Client: A phenylalanine near the end of my target, a transcriptional regulator, is ringed by nanobody side chains in the modelled complex. What else makes up the site?

The target sequence is: MIRQKILQQLLEWIECNLEHPISIEDIAQKSGYSRRNIQLLFRNFMHVPLGEYIRKRRLCRAAILVRLTAKSMLDIALSLHFDSQQSFSREFKKLFGCSPREYRHRDYWDLANIFPSF

The starting nanobody is: QVQLVESGGGVVQPGRSLRLSCAASGFVILLYATGWYRQAPGKQRELVASISRGDGRTNYADSVKGRFTISRDNSKNTMYLQMNSLKPEDTAVYYCAKANPFRPGSADYWGQGTQVTVSS

Folding the sequences together gives this model.
């Protein structure tokens, strides 16, 4: 219960800070665990590495921005701390099966029927 | 092994209430968004209600807003759907679902469902 609550608070903090730099040091301080211990705890409960979780949540936030705004792919990639538009597009395609530009042109109803991830 | 088990369905008269339960195992319900879907005969499965993992924000389909309430008991790892003022159009199989945190709009696990029948 205490560890679950700490993780719940950490997940909420990550979600609110996806557009800001997030270091392992920040996460350790927020959780009250050492850098190593929070990574182990996170993997045990979430079944993915912490860094991978953050990267994929940033891609999910990007998908929303791609559908709901006119922001360029470069602006979206930079705001979510990807190294480049090129790496952003590659990672996005890996997760969603199509490029960000292709995703922007999909049927609008996809967004209206979203089961929330947060 | 992730499992979701619904219970609490039944046959009721219009205007009555039912409370559905969804017992979760293999994951911690507090750490994921979860929700209820329903499927009436000959219709597509539709989202009825959802609850976020963080602050517990809730969302409802317009057709049930004000009548249905989603909640969870994290100590029992269980989610509920309180269904008040039931109507014949609420007749459906109700499924609980766990969100995939990496596929927006997608559930990755479902229960087997519980039948709700509102007889006129």
């Amino acid at each position: 219960m205490i560890r679950q609550k700490i993780l719940q608070q950490l997940l909420e903090w990550i979600e609110c800070n996806l557009e800001h730099p997030i270091s392992i040091e920040d996460i350790a301080q927020k959780s009250g665990y050492s850098r190593r211990n929070i990574q182990l705890l996170f993997r045990n409960f979430m079944h993915v590495p912490l860094g991978e979780y953050i990267r994929k949540r940033r891609l999910c936030r990007a998908a929303i921005l791609v559908r709901l705004t006119a922001k360029s792919m470069l602006d979206i990639a930079l705001s979510l701390h990807f190294d480049s538009q090129q790496s952003f597009s590659r990672e996005f395609k890996k997760l969603f099966g199509c490029s960000p530009r292709e995703y922007r042109h999909r049927d609008y109803w996809d967004l209206a029927n979203i089961f929330p991830s947060f | 092994q992730v499992q979701l088990v619904e219970s609490g369905g039944g046959v009721v008269q219009p205007g009555r209430s039912l409370r559905l339960s969804c017992a979760a195992s293999g994951f911690v319900i507090l750490l994921y968004a979860t929700g209820w879907y329903r499927q009436a005969p000959g219709k597509q499965r539709e989202l009825v209600a959802s609850i976020s993992r963080g602050d517990g924000r809730t969302n409802y389909a317009d057709s049930v807003k004000g009548r249905f309430t989603i909640s969870r008991d994290n100590s029992k790892n269980t989610m509920y759907l309180q269904m008040n003022s039931l109507k014949p159009e609420d007749t459906a199989v109700y499924y609980c679902a766990k969100a995939n945190p990496f596929r927006p709009g997608s559930a990755d696990y479902w229960g087997q469902g519980t039948q709700v029948t509102v007889s006129s």

Consultant: That residue is target F115, in a loop that meets binder Y37, L47, S50, A99 and A107. On the target's helices, L7, Q8, L11, F45 and M46 surround binder L31, while target Y53, K56 and R57 support binder F102. Numbering is sequential along each chain, with no antibody scheme. All structures and outcomes here are computed, with each verdict resting on a predicted interface score and no experiment.

Client: What does G35I do, at the end of the binder's CDR1?

Consultant: The predicted effect is neutral. G35 only grazes target F115, and isoleucine finds no lasting contact. Binder Y37 and A107 also lose touch with target F115, and binder S50 with target P116. The starting sequence remains the working design.

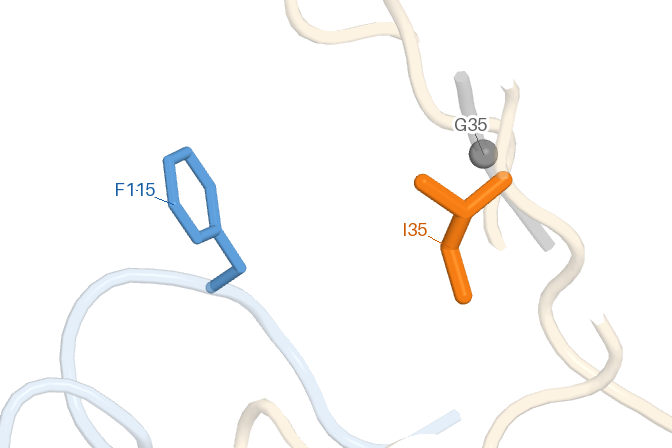
G35I is shown near target F115, with the old residue gray, the new one orange and the target's blue. The close-ups each come from a single predicted structure, whose polar contacts are dashed; a bond that most other predictions lack is treated as absent in the text.

Client: And A97F, at the base of CDR3?

Consultant: It scores level with the working design and is not kept. Alanine sits at the fringe of target F115, but the new ring gains no steady partner. Binder L47 and A99 come away from F115, while binder D55 is no longer near the like-charged target E12.

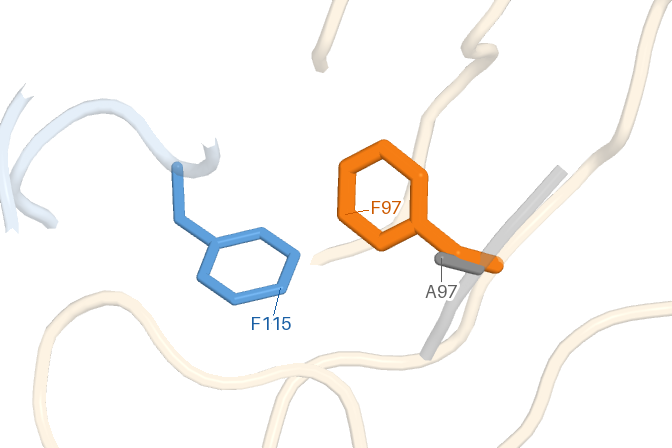
A97F is shown with target F115.

Client: How does S106L in CDR3 fare?

Consultant: Predicted binding is about the same, so serine stays. Both side chains merely brush target F115, which suggests that extra hydrophobic surface has little to cover here.

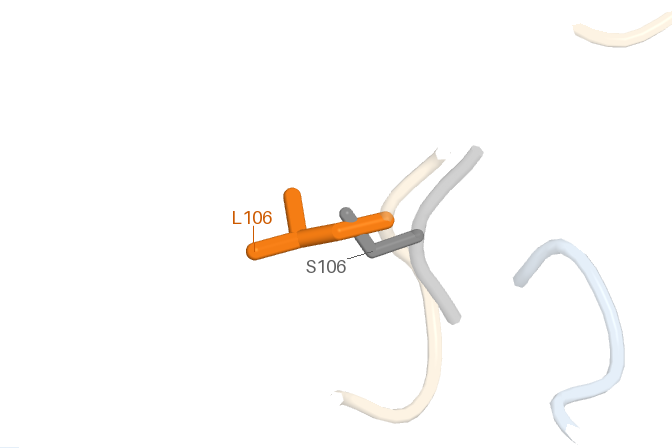
S106L is shown, with no target residue near enough to draw.

Client: What about L31I in CDR1?

Consultant: That design is inferior by the score. Leucine lies against target L7, Q8, L11, F45 and M46, whereas isoleucine misses L7 and F45. The two are the same size, but isoleucine branches nearer the backbone and probably reaches less deeply into this largely hydrophobic pocket. L31 stays.

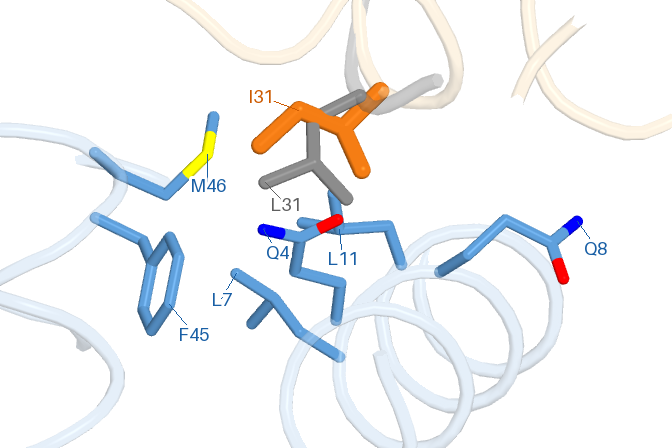
L31I is shown among target Q4, L7, Q8, L11, F45 and M46.

Client: What happens with L30K+Y32G, on either side of it?

Consultant: The predicted effect is strongly negative, and neither is kept. L30 rests on target Q4 and Q8, while lysine retains only Q8, adding a hydrogen bond. Glycine removes the ring that covers target M46, and binder R53 loses its hydrogen bond to target Y53 and its proximity to target R57. The missing ring is a plausible cause, though the substitutions cannot be separated.

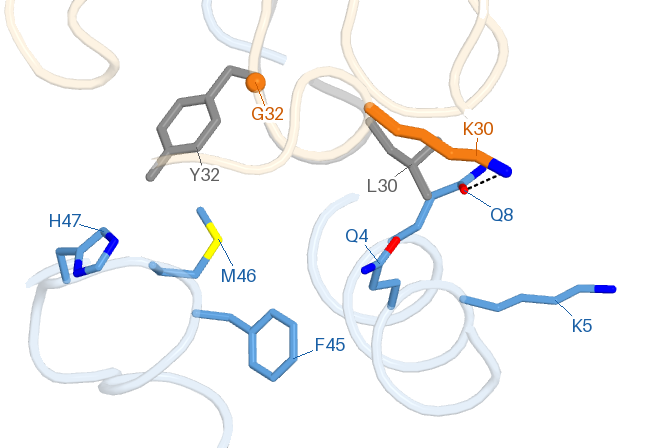
L30K+Y32G is shown with target Q4, K5, Q8, F45, M46 and H47.

Client: Does G105A in CDR3 change anything?

Consultant: The score hardly moves. Glycine's backbone hydrogen bond to the backbone of target F115 gives way to alanine's contact with target I114. Binder L30 gains target K5, but binder L47 loses target F115 and binder F102 loses target R57. These exchanges may cancel out, and glycine stays.

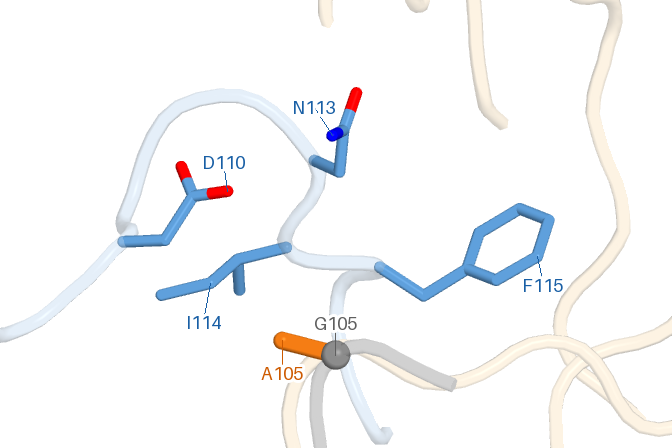
G105A is shown beside target D110, N113, I114 and F115.

Client: What of L30E+K98M, spanning CDR1 and CDR3?

Consultant: It is expected to be a much weaker binder and is set aside. Beforehand, L30 meets target Q4 and Q8, and K98 skims target F115. Afterwards the nanobody cannot be placed reliably, so there are no new contacts to interpret, and either substitution could be responsible.

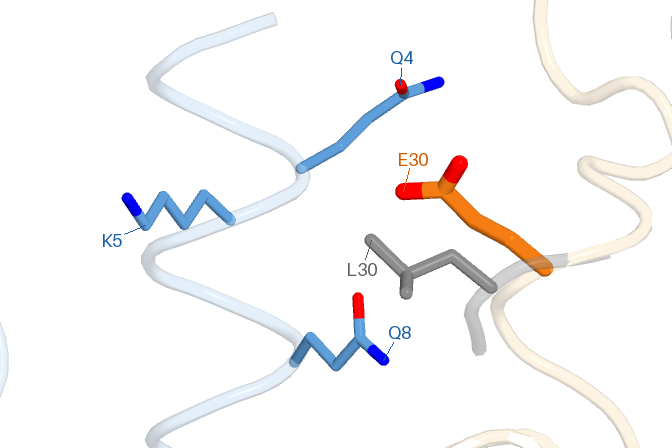
L30E is shown with target Q4, K5 and Q8.

Client: How about L30R+Y32F in CDR1?

Consultant: This scores above the working design and takes its place. Position 30 moves from target Q4 and Q8 to Q4 and K5, and phenylalanine keeps tyrosine's contact with target M46. Arginine's long chain can lie along polar helix residues, and a ring without a hydroxyl may suit methionine better, but this design alone credits neither.

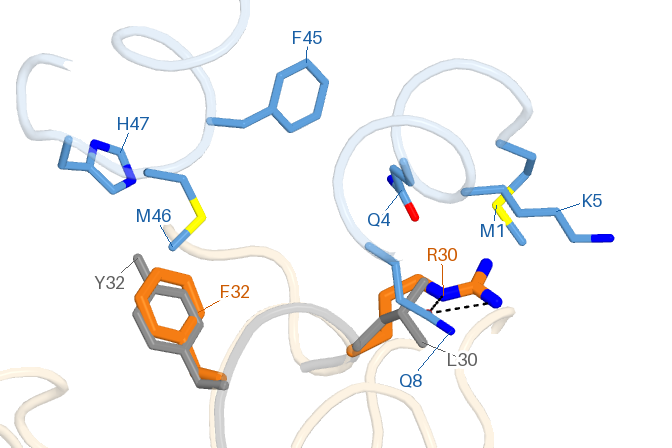
L30R+Y32F is shown with target M1, Q4, K5, Q8, F45, M46 and H47.

Client: With that pair in place, what does R53S in CDR2 do?

Consultant: Its predicted effect is positive, and it joins the working design. Binder R53 leans on target L11 and F118. With serine, the backbones of both binder S53 and G54 hydrogen-bond to target Q8. A smaller residue may let CDR2 settle closer to the helix.

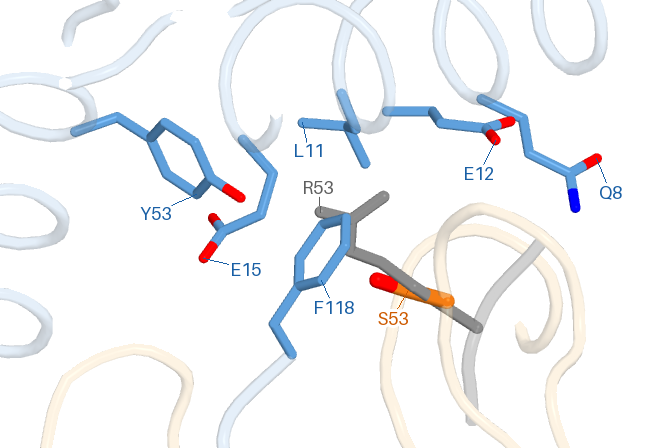
R53S is shown with target Q8, L11, E12, E15, Y53 and F118.

Client: And R30L, restoring the original CDR1 leucine?

Consultant: The two designs are comparable by the score, so R30 stays. Arginine now touches target Q4, K5 and Q8 and hydrogen-bonds to Q8, while leucine simply rests on Q4 and Q8. Arginine's extra contacts seem dispensable. That hints that Y32F supplies the pair's earlier gain, although position 53 now differs too.

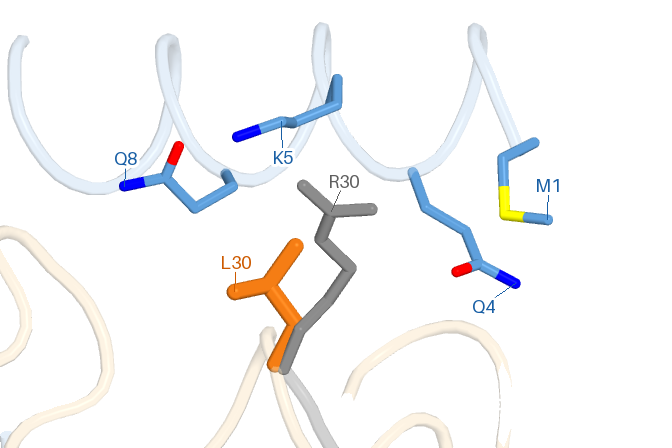
R30L is shown with target M1, Q4, K5 and Q8.

Client: What is predicted for D55G in CDR2?

Consultant: It is expected to be a stronger binder and becomes the working design. Aspartate puts a negative charge near target E12, whereas glycine has no persistent contact. Binder S53 now reaches target F118, and binder R57 hydrogen-bonds to that residue's backbone. Relief of repulsion, perhaps with a more flexible loop, is the likely reason.

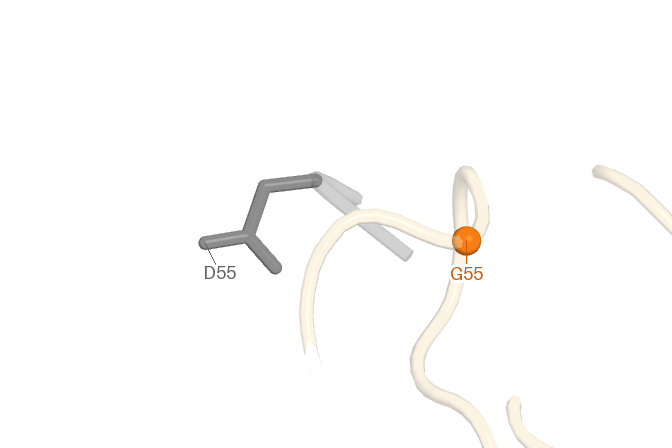
D55G is shown with the old binder laid onto the new pose and no target residue close enough to draw.

Client: Where does G26Q, at the start of CDR1, come out?

Consultant: It scores about the same and is not carried forward. Glycine and glutamine both make only glancing contact with target H47, so this position appears peripheral.

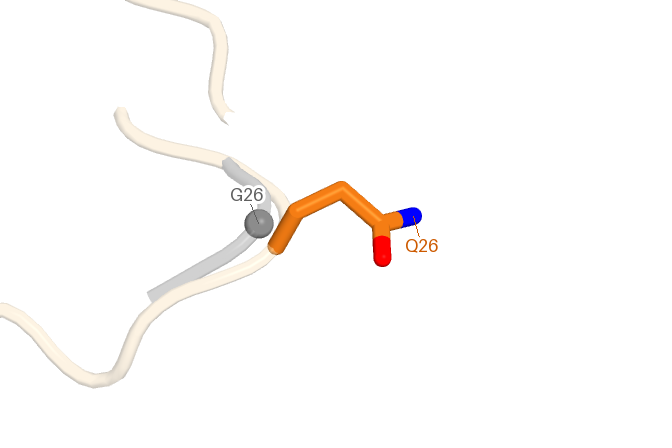
G26Q is shown, with no target residue within drawing range.

Client: What about F102D in CDR3?

Consultant: It scores far below the working design. F102 spreads across target V48, Y53, K56 and R57, and the aspartate variant has no trustworthy placement. An acid might seem suited to lysine and arginine, but their hydrocarbon stems, together with valine and tyrosine, probably form a surface that prefers a ring. F102 stays.

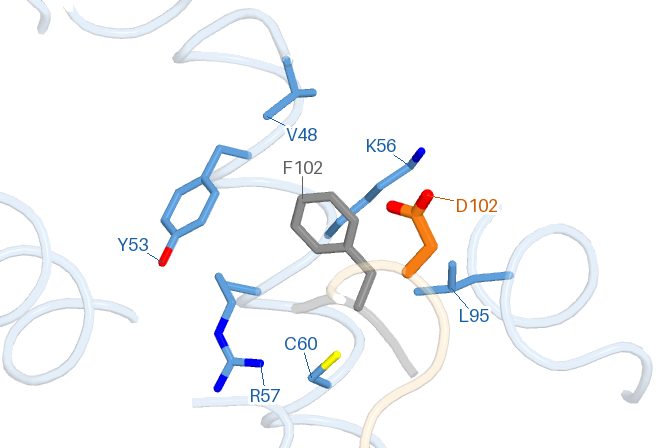
F102D is shown with the variant laid onto the earlier design's pose, beside target V48, Y53, K56, R57, C60 and L95.

Client: How does L31W do in CDR1?

Consultant: It is far inferior by the score and is dropped. Tryptophan keeps leucine's partners, target L7, Q8, L11, F45 and M46, and adds Q4, while binder R30 shifts its packing from target Q4 to Q8. Touching more need not mean fitting better, and the ring is probably too bulky.

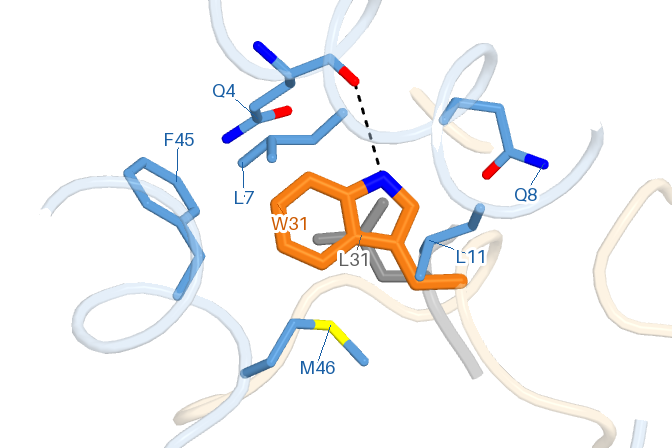
L31W is shown among target Q4, L7, Q8, L11, F45 and M46.

Client: And L31Y?

Consultant: The predicted effect is again strongly negative. Tyrosine retains the same pocket contacts, touches target Q4 and hydrogen-bonds to its backbone, yet that does not compensate. Taken with isoleucine and tryptophan, this suggests a pocket matched to leucine's shape as well as its size. L31 is retained.

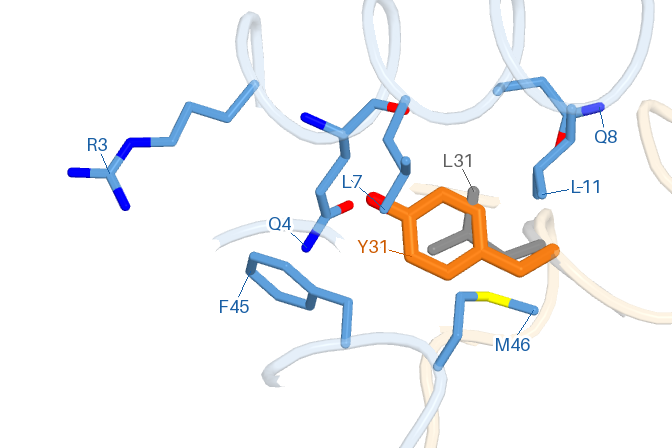
L31Y is shown among target R3, Q4, L7, Q8, L11, F45 and M46.

Client: What comes of G54L+N100S, in CDR2 and CDR3?

Consultant: The pair scores far below the working design, so neither is adopted. Leucine trades glycine's backbone hydrogen bond to target Q8 for contact with target L11, E12, E15 and F118. The backbones of binder R30 and S53 bond to Q8 instead, and binder R57 loses its bond to F118. Position 100 scarcely reaches target S117 either way. Crowding at 54 is plausible, but N100S may contribute.

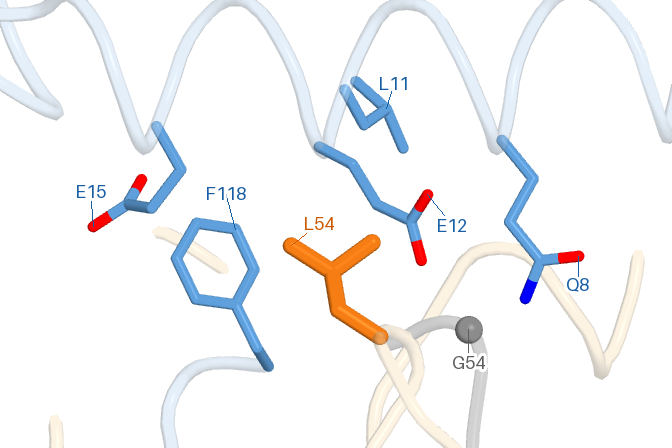
G54L is shown with target Q8, L11, E12, E15 and F118.

Client: What does K98V do, near the base of CDR3?

Consultant: It is expected to be a far weaker binder, so lysine stays. K98 hardly meets target F115, yet with valine no dependable complex emerges. The contacts do not explain this. Lysine may support the shape of CDR3, which would also fit the result for L30E+K98M.

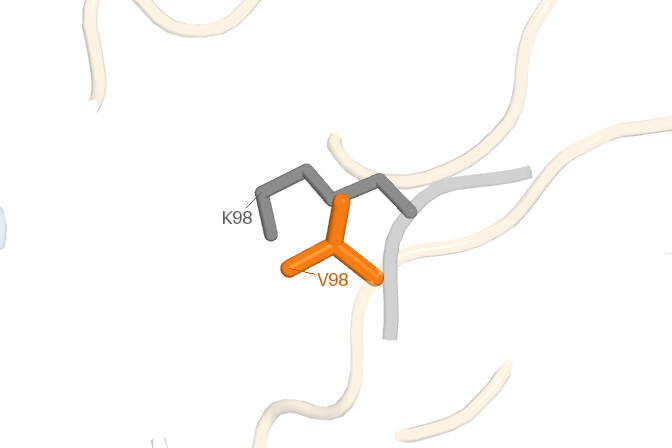
K98V is shown, with no target residue close enough to include.

Client: And G54N in CDR2?

Consultant: Its predicted effect is negative. Asparagine lies against target Q8 and E12 and hydrogen-bonds to E12, but glycine's backbone bond to Q8 disappears. Binder R30 and S53 gain backbone bonds to Q8, and R30 also rests against it. As with leucine, a side chain here may disturb a close approach that glycine allows, so G54 stays.

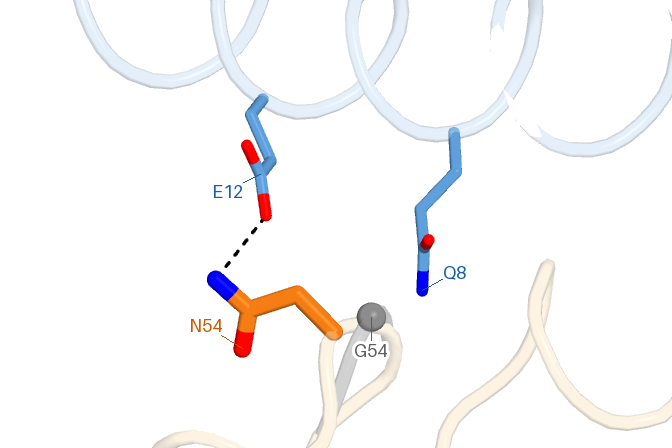
G54N is shown with target Q8 and E12.

Client: Which design is best overall?

Consultant: The one carrying L30R+Y32F+R53S+D55G, which scores far above the start and has a confidently predicted interface. Its sequence is: QVQLVESGGGVVQPGRSLRLSCAASGFVIRLFATGWYRQAPGKQRELVASISSGGGRTNYADSVKGRFTISRDNSKNTMYLQMNSLKPEDTAVYYCAKANPFRPGSADYWGQGTQVTVSS

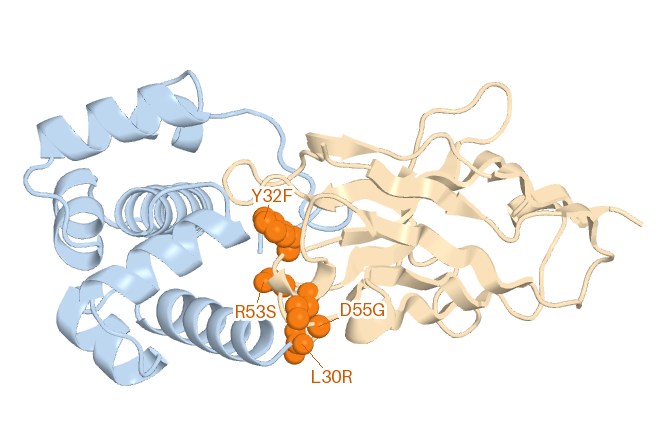
The whole final complex is shown with the target pale blue, the binder pale orange and the side chains that differ from the start as orange spheres.

Client: So what does this target want from a binder?

Consultant: The predictions favor leucine at binder position 31, in the pocket of target L7, L11, F45 and M46, with phenylalanine at binder 32 covering M46. They favor binder F102 against target V48, Y53, K56 and R57. Binder position 30 accepts arginine or leucine. Target F115 sits among binder Y37, L47 and small residues, where added bulk at 35, 97, 105 or 106 brings no gain.

In CDR2 they favor small, uncharged residues: serine at 53 beside target F118, glycine at 54 bonding through its backbone to target Q8, and glycine at 55 in place of an acid near target E12. They also favor keeping binder K98, despite its slight contact. They argue against isoleucine or aromatic rings at 31, aspartate at 102 and larger residues at 54, and, less certainly, against removing the ring at 32.